# Designing a minibinder against a halobacterial MaoC-like protein

The target is a MaoC-like domain-containing protein from Halobacteria.

Target sequence: MSGPVRYYDDLSVGDTFETRGRTITETHLVTHAGNTGDMNELQMNAAYAADTKFGERPVHAPLTYSVMEGLITSDFRNEASNVCYYGLDSMRILAATFVGDTITVHREIVDKRDKSPGGIVTFRDEVTTDDGRTVLVCETLEYIRKRPEGE

The starting design is a helical minibinder of 94 residues.

Starting sequence: DDDDDDDDERREARRLIVRMADRARRFLARILNGDGDGGPSKEEKKRILRRLYLAFKFRLDIYRDDDDDDNDDFIRLLESILNWLSAQYDALDR

Co-folded model of the target and the binder:
Amino acid sequence: MSGPVRYYDDLSVGDTFETRGRTITETHLVTHAGNTGDMNELQMNAAYAADTKFGERPVHAPLTYSVMEGLITSDFRNEASNVCYYGLDSMRILAATFVGDTITVHREIVDKRDKSPGGIVTFRDEVTTDDGRTVLVCETLEYIRKRPEGE
Amino acid sequence: DDDDDDDDERREARRLIVRMADRARRFLARILNGDGDGGPSKEEKKRILRRLYLAFKFRLDIYRDDDDDDNDDFIRLLESILNWLSAQYDALDR
Repeated sequence: MSGPVRYYDDLSVGDTFETRGRTITETHLVTHAGNTGDMNELQMNAAYAADTKFGERPVHAPLTYSVMEGLITSDFRNEASNVCYYGLDSMRILAATFVGDTITVHREIVDKRDKSPGGIVTFRDEVTTDDGRTVLVCETLEYIRKRPEGE
Repeated sequence: DDDDDDDDERREARRLIVRMADRARRFLARILNGDGDGGPSKEEKKRILRRLYLAFKFRLDIYRDDDDDDNDDFIRLLESILNWLSAQYDALDR
């Protein structure tokens, strides 16, 4: 599933977008650990995590970021116009994400740099949970194509 | 120049905390005052309150360790939020 076609020319600094929600599951946590080898006691041992300040297993911060990217891909990006992921700046983890959290991504365009035949668009991305936490903020840079001539 | 970047980053993080507090208060108003048919259980409410408490407490600890007096009003806001969250948590056991 893809978002609507958004050419570089259709985007303006200050534009905002929101994705649908996605619930983080135990399957996400265990699969991420298995795929990456990041099997820390905090994520893999619920009895251990219960005795920490978290009281439960927090998910890996990179997993939260990966689900953010999946939401953006599903709801914002379109292959007709979005050429490539260009870069990531200023990522901060502001709070833990836990199994059962539903996350939503809020995007704001903060910069555009014209490049022929497209441009670099900088998005400020904020990941929130349904109970109101902001868990991650970053700037995502994407190379987005200009509208083809005659369209 | 690095100090100016840190001040801007801290100011933006402070705005994010205010937004987080607003979202959390609205969410909690929905779930704590609901009569419970299909709503979250007492244990789920406690988990939600703990998650929120941790998020604000982490921010408070950072600002308390800072020597910047400009944070005093923000520290008072965070303390107010944490006190309120603790009261909601304690109320679930009554």

The site on the target combines strand residues, including Arg124, Glu126 and Val137, with loop segments at Lys53 to Glu56, Arg92 to Val99 and Asp130 to Thr134. The binder meets it with helices 1 and 2.

All structures and binding effects here are computed, not measured. Each step modifies the current lead, meaning the best design so far, and is compared with it. Residues belong to the binder unless assigned to the target.

## 1. Position 52

Histidine in place of Leu52, on helix 2, appears neutral for predicted binding. Leucine packs against target Asp131, whereas histidine hydrogen-bonds to that residue's backbone and rests on target Gly132 and Arg133. A polar ring suits this loop but brings no net gain, so Leu52 stays.

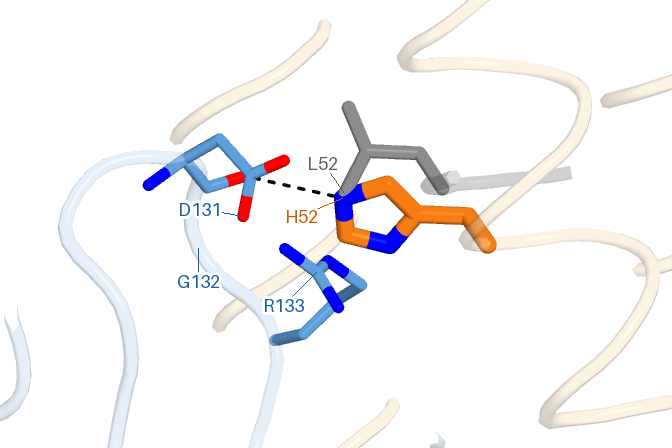
Histidine in place of Leu52 near target Asp131, Gly132 and Arg133, with the old side chain gray, the new one orange and target residues blue. In every panel, a dashed line is a polar contact in that particular model; some don't hold up in repeat predictions, and the text doesn't count them.

## 2. Position 51

For tryptophan in place of Arg51, the computed verdict is detrimental, and the variant cannot be placed reliably on the target. From helix 2, arginine forms salt bridges with target Glu56 and Asp101, hydrogen-bonds to the backbone of target Val99, and packs against target Phe98 and Arg133. A neutral ring cannot pair with those acids, which probably explains the loss. Arg51 stays.

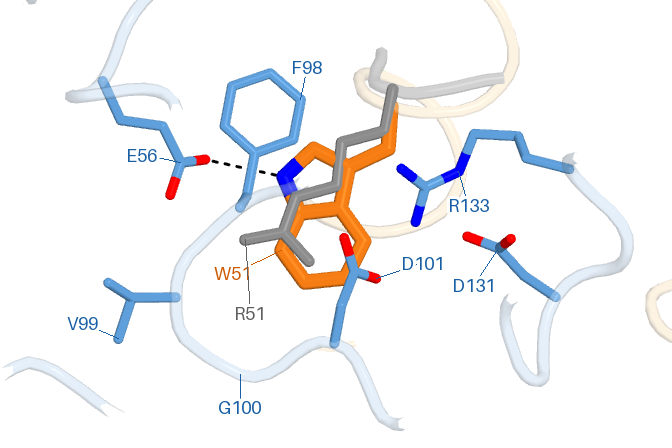
Tryptophan in place of Arg51, with target Glu56, Phe98, Asp101 and Arg133.

## 3. Positions 23, 27 and 50

The short version for isoleucine in place of Arg23, leucine in place of Phe27 and glutamate in place of Arg50: far worse predicted binding, with no dependable pose. On helix 1, Arg23 pairs with target Glu126 and hydrogen-bonds to target Thr134, while Phe27 covers target Asp130 and Asp131. On helix 2, Arg50 pairs with target Glu56, which a glutamate might repel. The blame cannot be divided, and all three replacements are dropped.

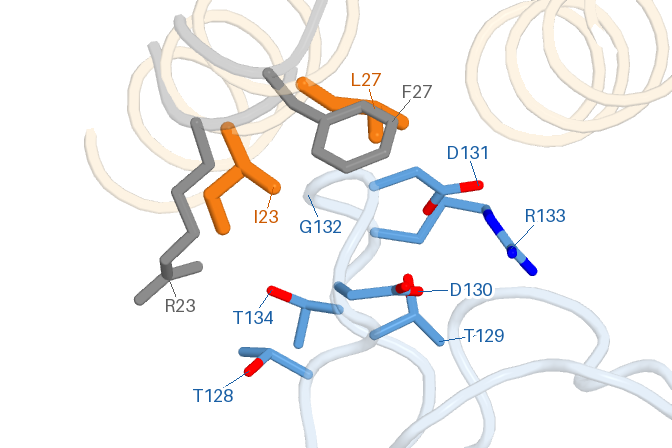
Isoleucine in place of Arg23 and leucine in place of Phe27, overlaid on the earlier pose beside target Asp130 to Thr134.

## 4. Position 66

In the model, isoleucine in place of Asp66 appears to compromise binding severely, leaving the complex uncertain. This loop aspartate has no lasting contact with the target, so the interface offers no explanation. Asp66 stays.

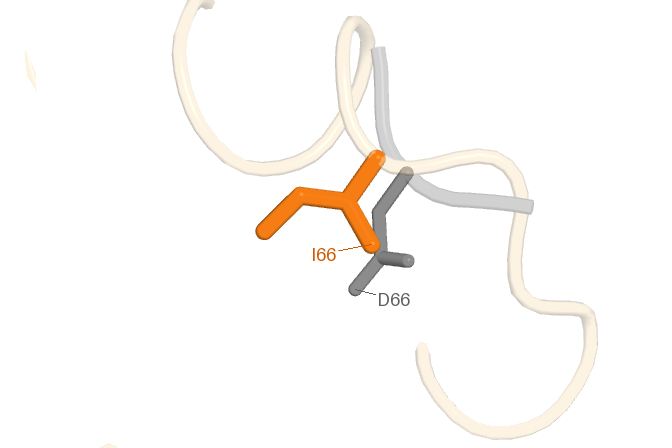
Isoleucine in place of Asp66, overlaid on the earlier pose, with no target residue close enough to draw.

## 5. Position 47

With aspartate in place of Arg47, the predicted effect is detrimental. The arginine, on helix 2, only grazes target Glu56, and aspartate makes no persistent contact. Charge acts at a distance, however, so turning a base into an acid near that glutamate plausibly costs attraction. Arg47 stays.

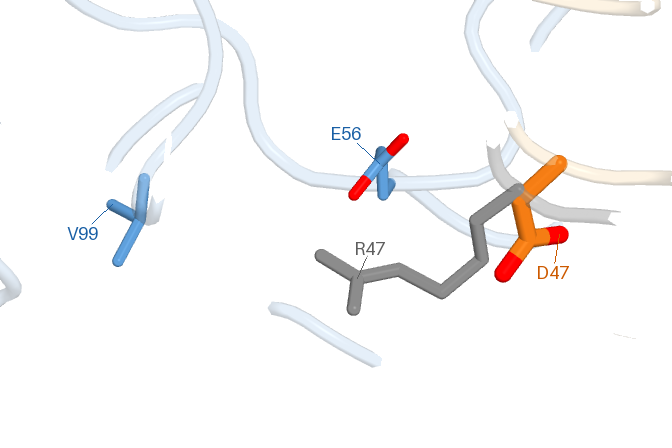
Aspartate in place of Arg47, with target Glu56 and Val99.

## 6. Positions 9, 24 and 27

Isoleucine in place of Glu9, glutamate in place of Ala24 and leucine in place of Phe27, in brief: much weaker expected binding, and no trustworthy pose. All lie on helix 1. Isoleucine cannot keep Glu9's salt bridge to target Arg92, glutamate adds bulk and negative charge where alanine brushes target Asp131, and leucine removes the ring covering that loop. Any of these could matter, and none is kept.

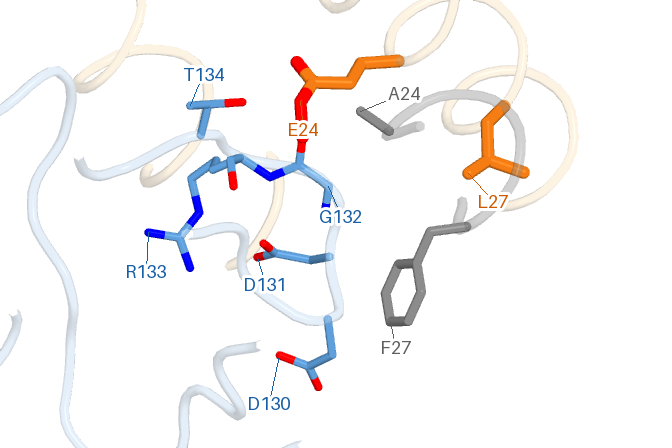
Glutamate in place of Ala24 and leucine in place of Phe27, beside target Asp130 to Thr134.

## 7. Position 47

By the calculation, glutamate in place of Arg47 appears to weaken binding greatly, and no reliable pose emerges. Both acids tried here fare worse than arginine, consistent with repulsion from target Glu56. The longer glutamate might bring its charge closer. Arg47 stays.

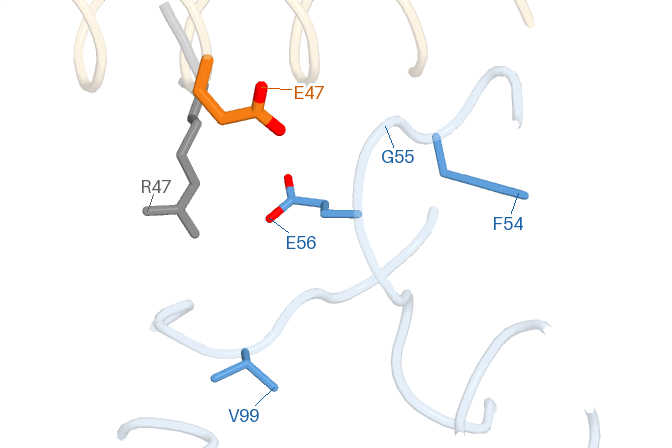
Glutamate in place of Arg47, overlaid on the earlier pose near target Phe54, Gly55, Glu56 and Val99.

## 8. Position 12

For tyrosine in place of Glu12, the modelled verdict is beneficial. The glutamate, on helix 1, forms a salt bridge with target Arg124. Tyrosine instead packs against target Arg124 and Glu126 and hydrogen-bonds to the latter, while Arg23 loses its salt bridge to that same acid.

Exposed salt bridges compete with water, so a ring that covers both strand residues may be worth more. This variant becomes the current lead.

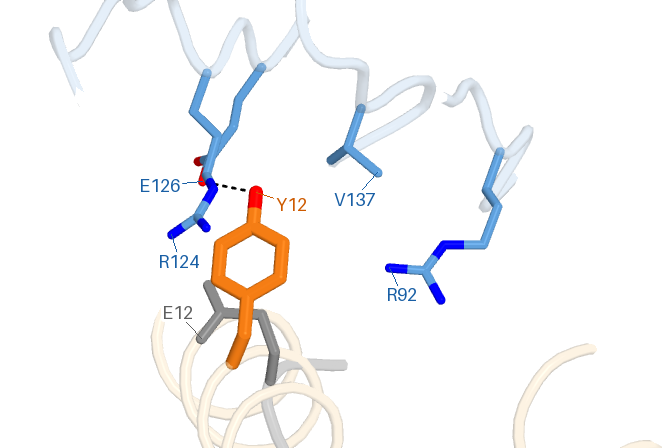
Tyrosine in place of Glu12, with target Arg92, Arg124, Glu126 and Val137.

## 9. Position 27

The short version for tyrosine in place of Phe27: likely no change in predicted binding. Both rings lie against target Asp130 and Asp131, and the added hydroxyl finds no new partner. Phe27 stays.

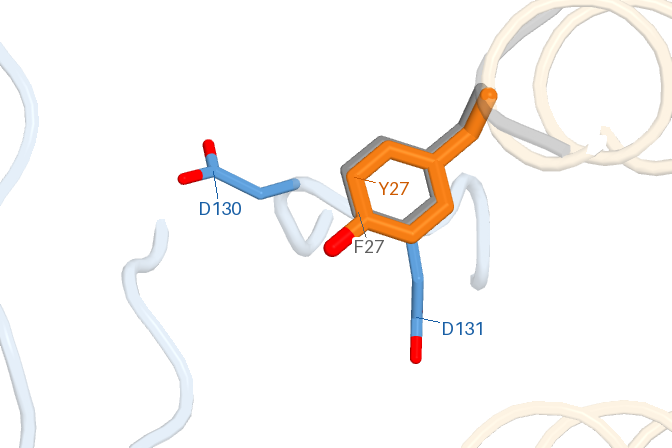
Tyrosine in place of Phe27, beside target Asp130 and Asp131.

## 10. Positions 20, 51 and 52

Together, alanine in place of Met20, aspartate in place of Arg51 and methionine in place of Leu52 appear to damage predicted binding badly, with no settled pose. Alanine shortens a helix 1 side chain that packs against target Arg133 and Thr134, and methionine alters the contact with target Asp131. Aspartate puts an acid where arginine bridges target Glu56 and Asp101, making it a natural suspect, though it is not tested alone. The set is discarded.

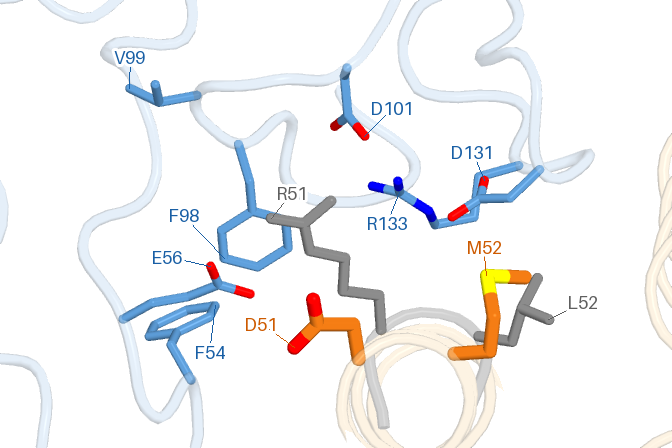
Aspartate in place of Arg51 and methionine in place of Leu52, overlaid on the earlier pose near target Glu56, Asp101, Asp131 and Arg133.

## 11. Positions 20, 51 and 58

With arginine in place of Met20, tyrosine in place of Arg51 and leucine in place of Phe58, the computed verdict is strongly detrimental, and the placement is unreliable. Position 20 gains a positive charge beside target Arg133, while position 51 loses the charge behind its salt bridges. Phe58, on helix 2, only skims target Ile93 and Leu94. The effects are inseparable, although every variant lacking Arg51 has fared poorly. The current lead stands.

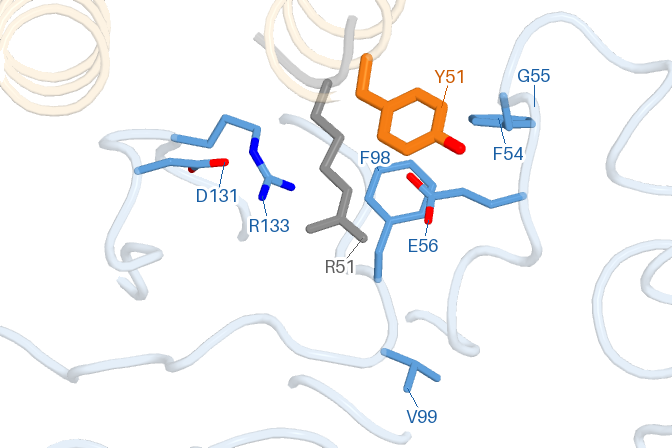
Tyrosine in place of Arg51, overlaid on the earlier pose near target Glu56, Phe98, Val99 and Arg133.

## 12. Positions 13, 27 and 59

Isoleucine in place of Ala13, tyrosine in place of Phe27 and leucine in place of Arg59, in short: better predicted binding. On helix 1, Ile13 just reaches target Val137, and Tyr27 keeps the contacts of phenylalanine. On helix 2, Leu59 packs against target Leu94, which arginine only grazed. Meanwhile, Arg23 regains its salt bridge to target Glu126, and Tyr12 loses hold of that residue.

Since Tyr27 alone was neutral, the gain may come from matching aliphatic side chains to nonpolar target residues, though neither of those replacements is isolated. All three enter the current lead.

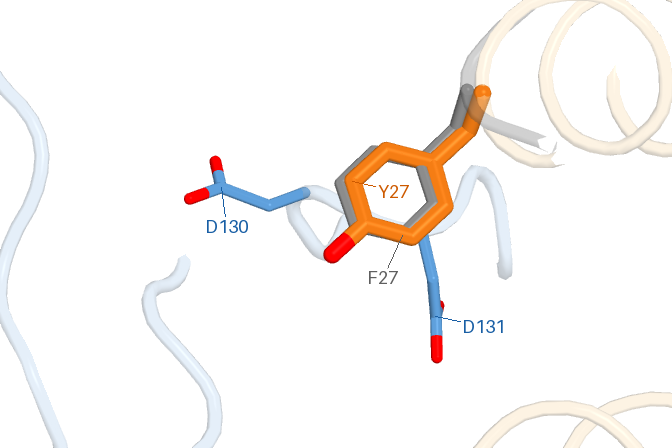
Tyrosine in place of Phe27, with target Asp130 and Asp131.

## 13. Position 55

In the model, methionine in place of Ala55 appears to compromise binding sharply. The alanine, on helix 2, sits against target Arg133, and methionine also reaches target Ala95. Yet Met20 loses its packing on target Arg133, and Arg23 and Arg51 lose hydrogen bonds to the backbones of target Gly132 and Val99, respectively. The larger side chain probably crowds a close fit and disturbs its neighbors. Ala55 stays.

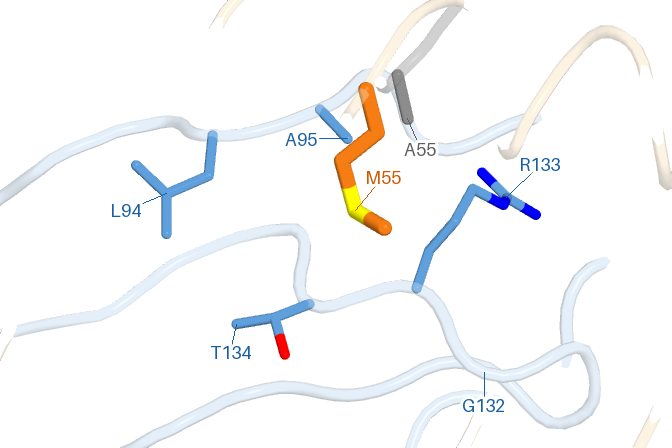
Methionine in place of Ala55, with target Leu94, Ala95 and Gly132 to Thr134.

## 14. Position 16

For valine in place of Leu16, the predicted verdict is beneficial. In the current lead, this helix 1 leucine packs against target Glu126 and Val137, whereas valine contacts target Thr134 and Val137. Tyr12 recovers its packing and hydrogen bond with target Glu126, as Arg23 again gives up its salt bridge. The shorter side chain may leave room for tyrosine to reach the acid. Val16 is carried forward.

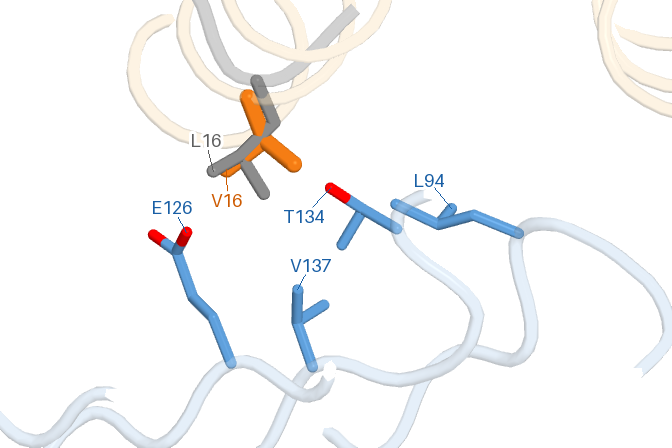
Valine in place of Leu16, with target Leu94, Glu126, Thr134 and Val137.

## 15. Positions 12, 50 and 54

The short version for phenylalanine in place of Tyr12, glutamine in place of Arg50 and phenylalanine in place of Leu54: worse expected binding. Lacking a hydroxyl, Phe12 stays on target Arg124 and Val137 but leaves target Glu126, which pairs with Arg23 again. Gln50 loses arginine's light contact with target Lys53 to Glu56. Also on helix 2, the new phenylalanine touches only target Lys53, whereas leucine reached target Phe54 too. Each loss could contribute, and the set is dropped.

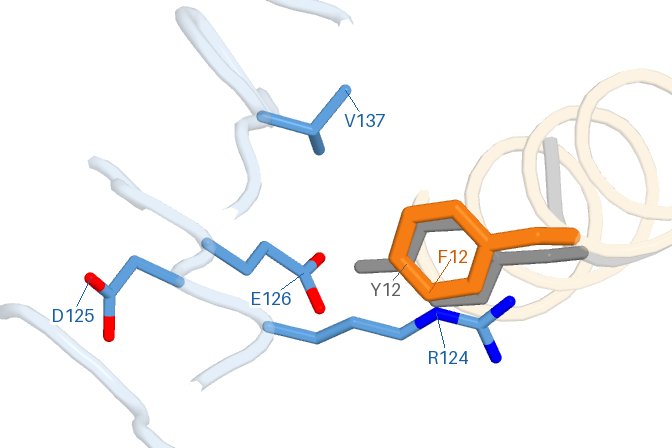
Phenylalanine in place of Tyr12, with target Arg124, Glu126 and Val137.

## 16. Positions 52, 54 and 63

By the prediction, histidine in place of Leu52, valine in place of Leu54 and phenylalanine in place of Tyr63 together appear to boost binding. Leu52 by now packs only against target Arg133, and histidine adds packing and a backbone hydrogen bond with target Asp131. Val54 keeps leucine's contacts with target Lys53 and Phe54. Neither ring at position 63, on helix 2, holds a contact with the target.

Some packing by Tyr27, Ala55 and Phe58 is lost. Histidine alone was neutral in the starting design, so its hydrogen bond cannot simply take the credit. All three join the current lead.

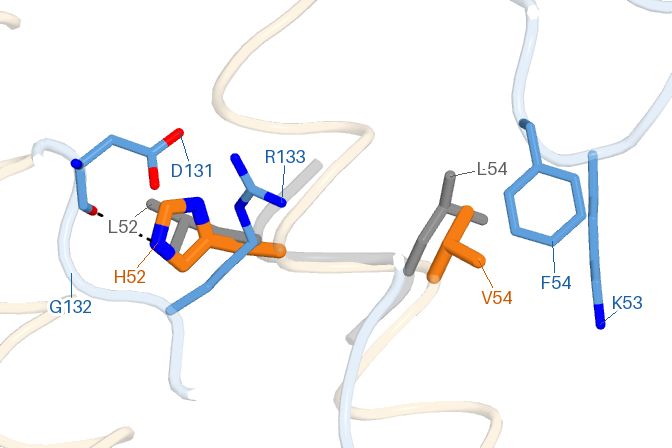
Histidine in place of Leu52 and valine in place of Leu54, with target Lys53, Phe54 and Asp131 to Arg133.

## 17. Position 23

With asparagine in place of Arg23, the computed effect is inconsequential. Arginine hydrogen-bonds to target Thr134 and the backbone of target Gly132, while the shorter asparagine merely packs against that glycine. Those bonds seem to add little in this setting. Arg23 stays.

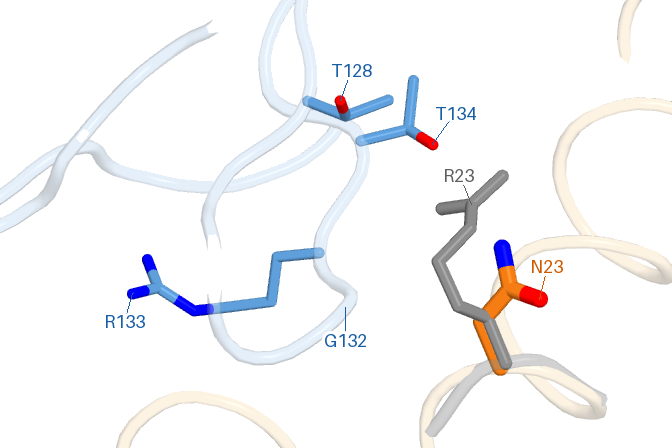
Asparagine in place of Arg23, with target Thr128 and Gly132 to Thr134.

## 18. Positions 23, 26 and 89

Asparagine in place of Arg23, serine in place of Arg26 and arginine in place of Tyr89, in brief: little change in predicted binding. Asn23 behaves as before. Position 26 on helix 1 and position 89 on helix 3 make no lasting target contact with either side chain, which fits the outcome. None is kept.

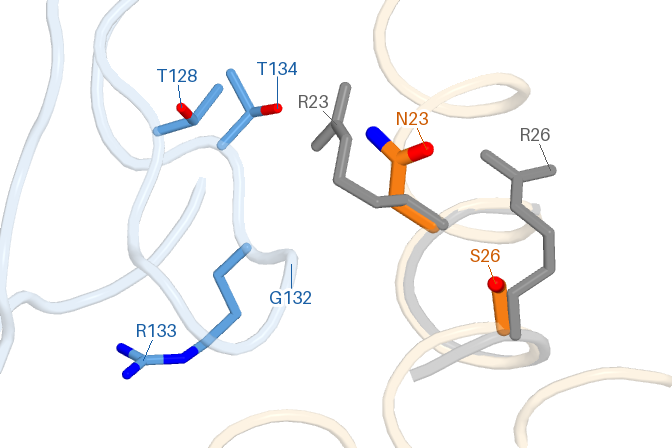
Asparagine in place of Arg23 and serine in place of Arg26, near target Thr128 and Gly132 to Thr134.

## The final design

The best design overall comes from step 16 and carries the new residues Tyr12, Ile13, Val16, Tyr27, His52, Val54, Leu59 and Phe63. It is predicted to bind far better than the starting design, with a confidently modelled interface.

Final sequence: DDDDDDDDERRYIRRVIVRMADRARRYLARILNGDGDGGPSKEEKKRILRRHYVAFKFLLDIFRDDDDDDNDDFIRLLESILNWLSAQYDALDR

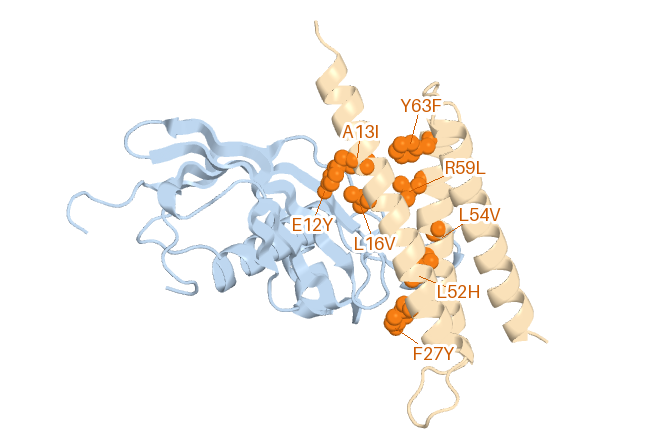
The final complex, with the target pale blue, the binder pale orange and the side chains that differ from the start as orange spheres.

## What this target wants from a binder

On helix 1, the predictions favor tyrosine at 12, spanning target Arg124 and Glu126, and a compact valine at 16, against target Leu94, Thr134 and Val137. The final model also retains Glu9 paired with target Arg92, Arg19 paired with target Glu126, and Met20 against target Arg133 and Thr134, though none is tested alone. Position 27 accepts phenylalanine or tyrosine, and position 23 arginine or asparagine.

On helix 2, they favor arginine at 51, bridging target Glu56 and Asp101, a positive charge at 47 and a small residue at 55. His52 on the target's Asp131 loop, Val54 on target Lys53 and Phe54, and Leu59 on target Leu94 have support only in combinations, as does Ile13 on helix 1.

The predictions argue against acids at 47, giving up Arg51 and adding bulk at 55. They also disfavor isoleucine at loop position 66, even though that position lies outside the interface.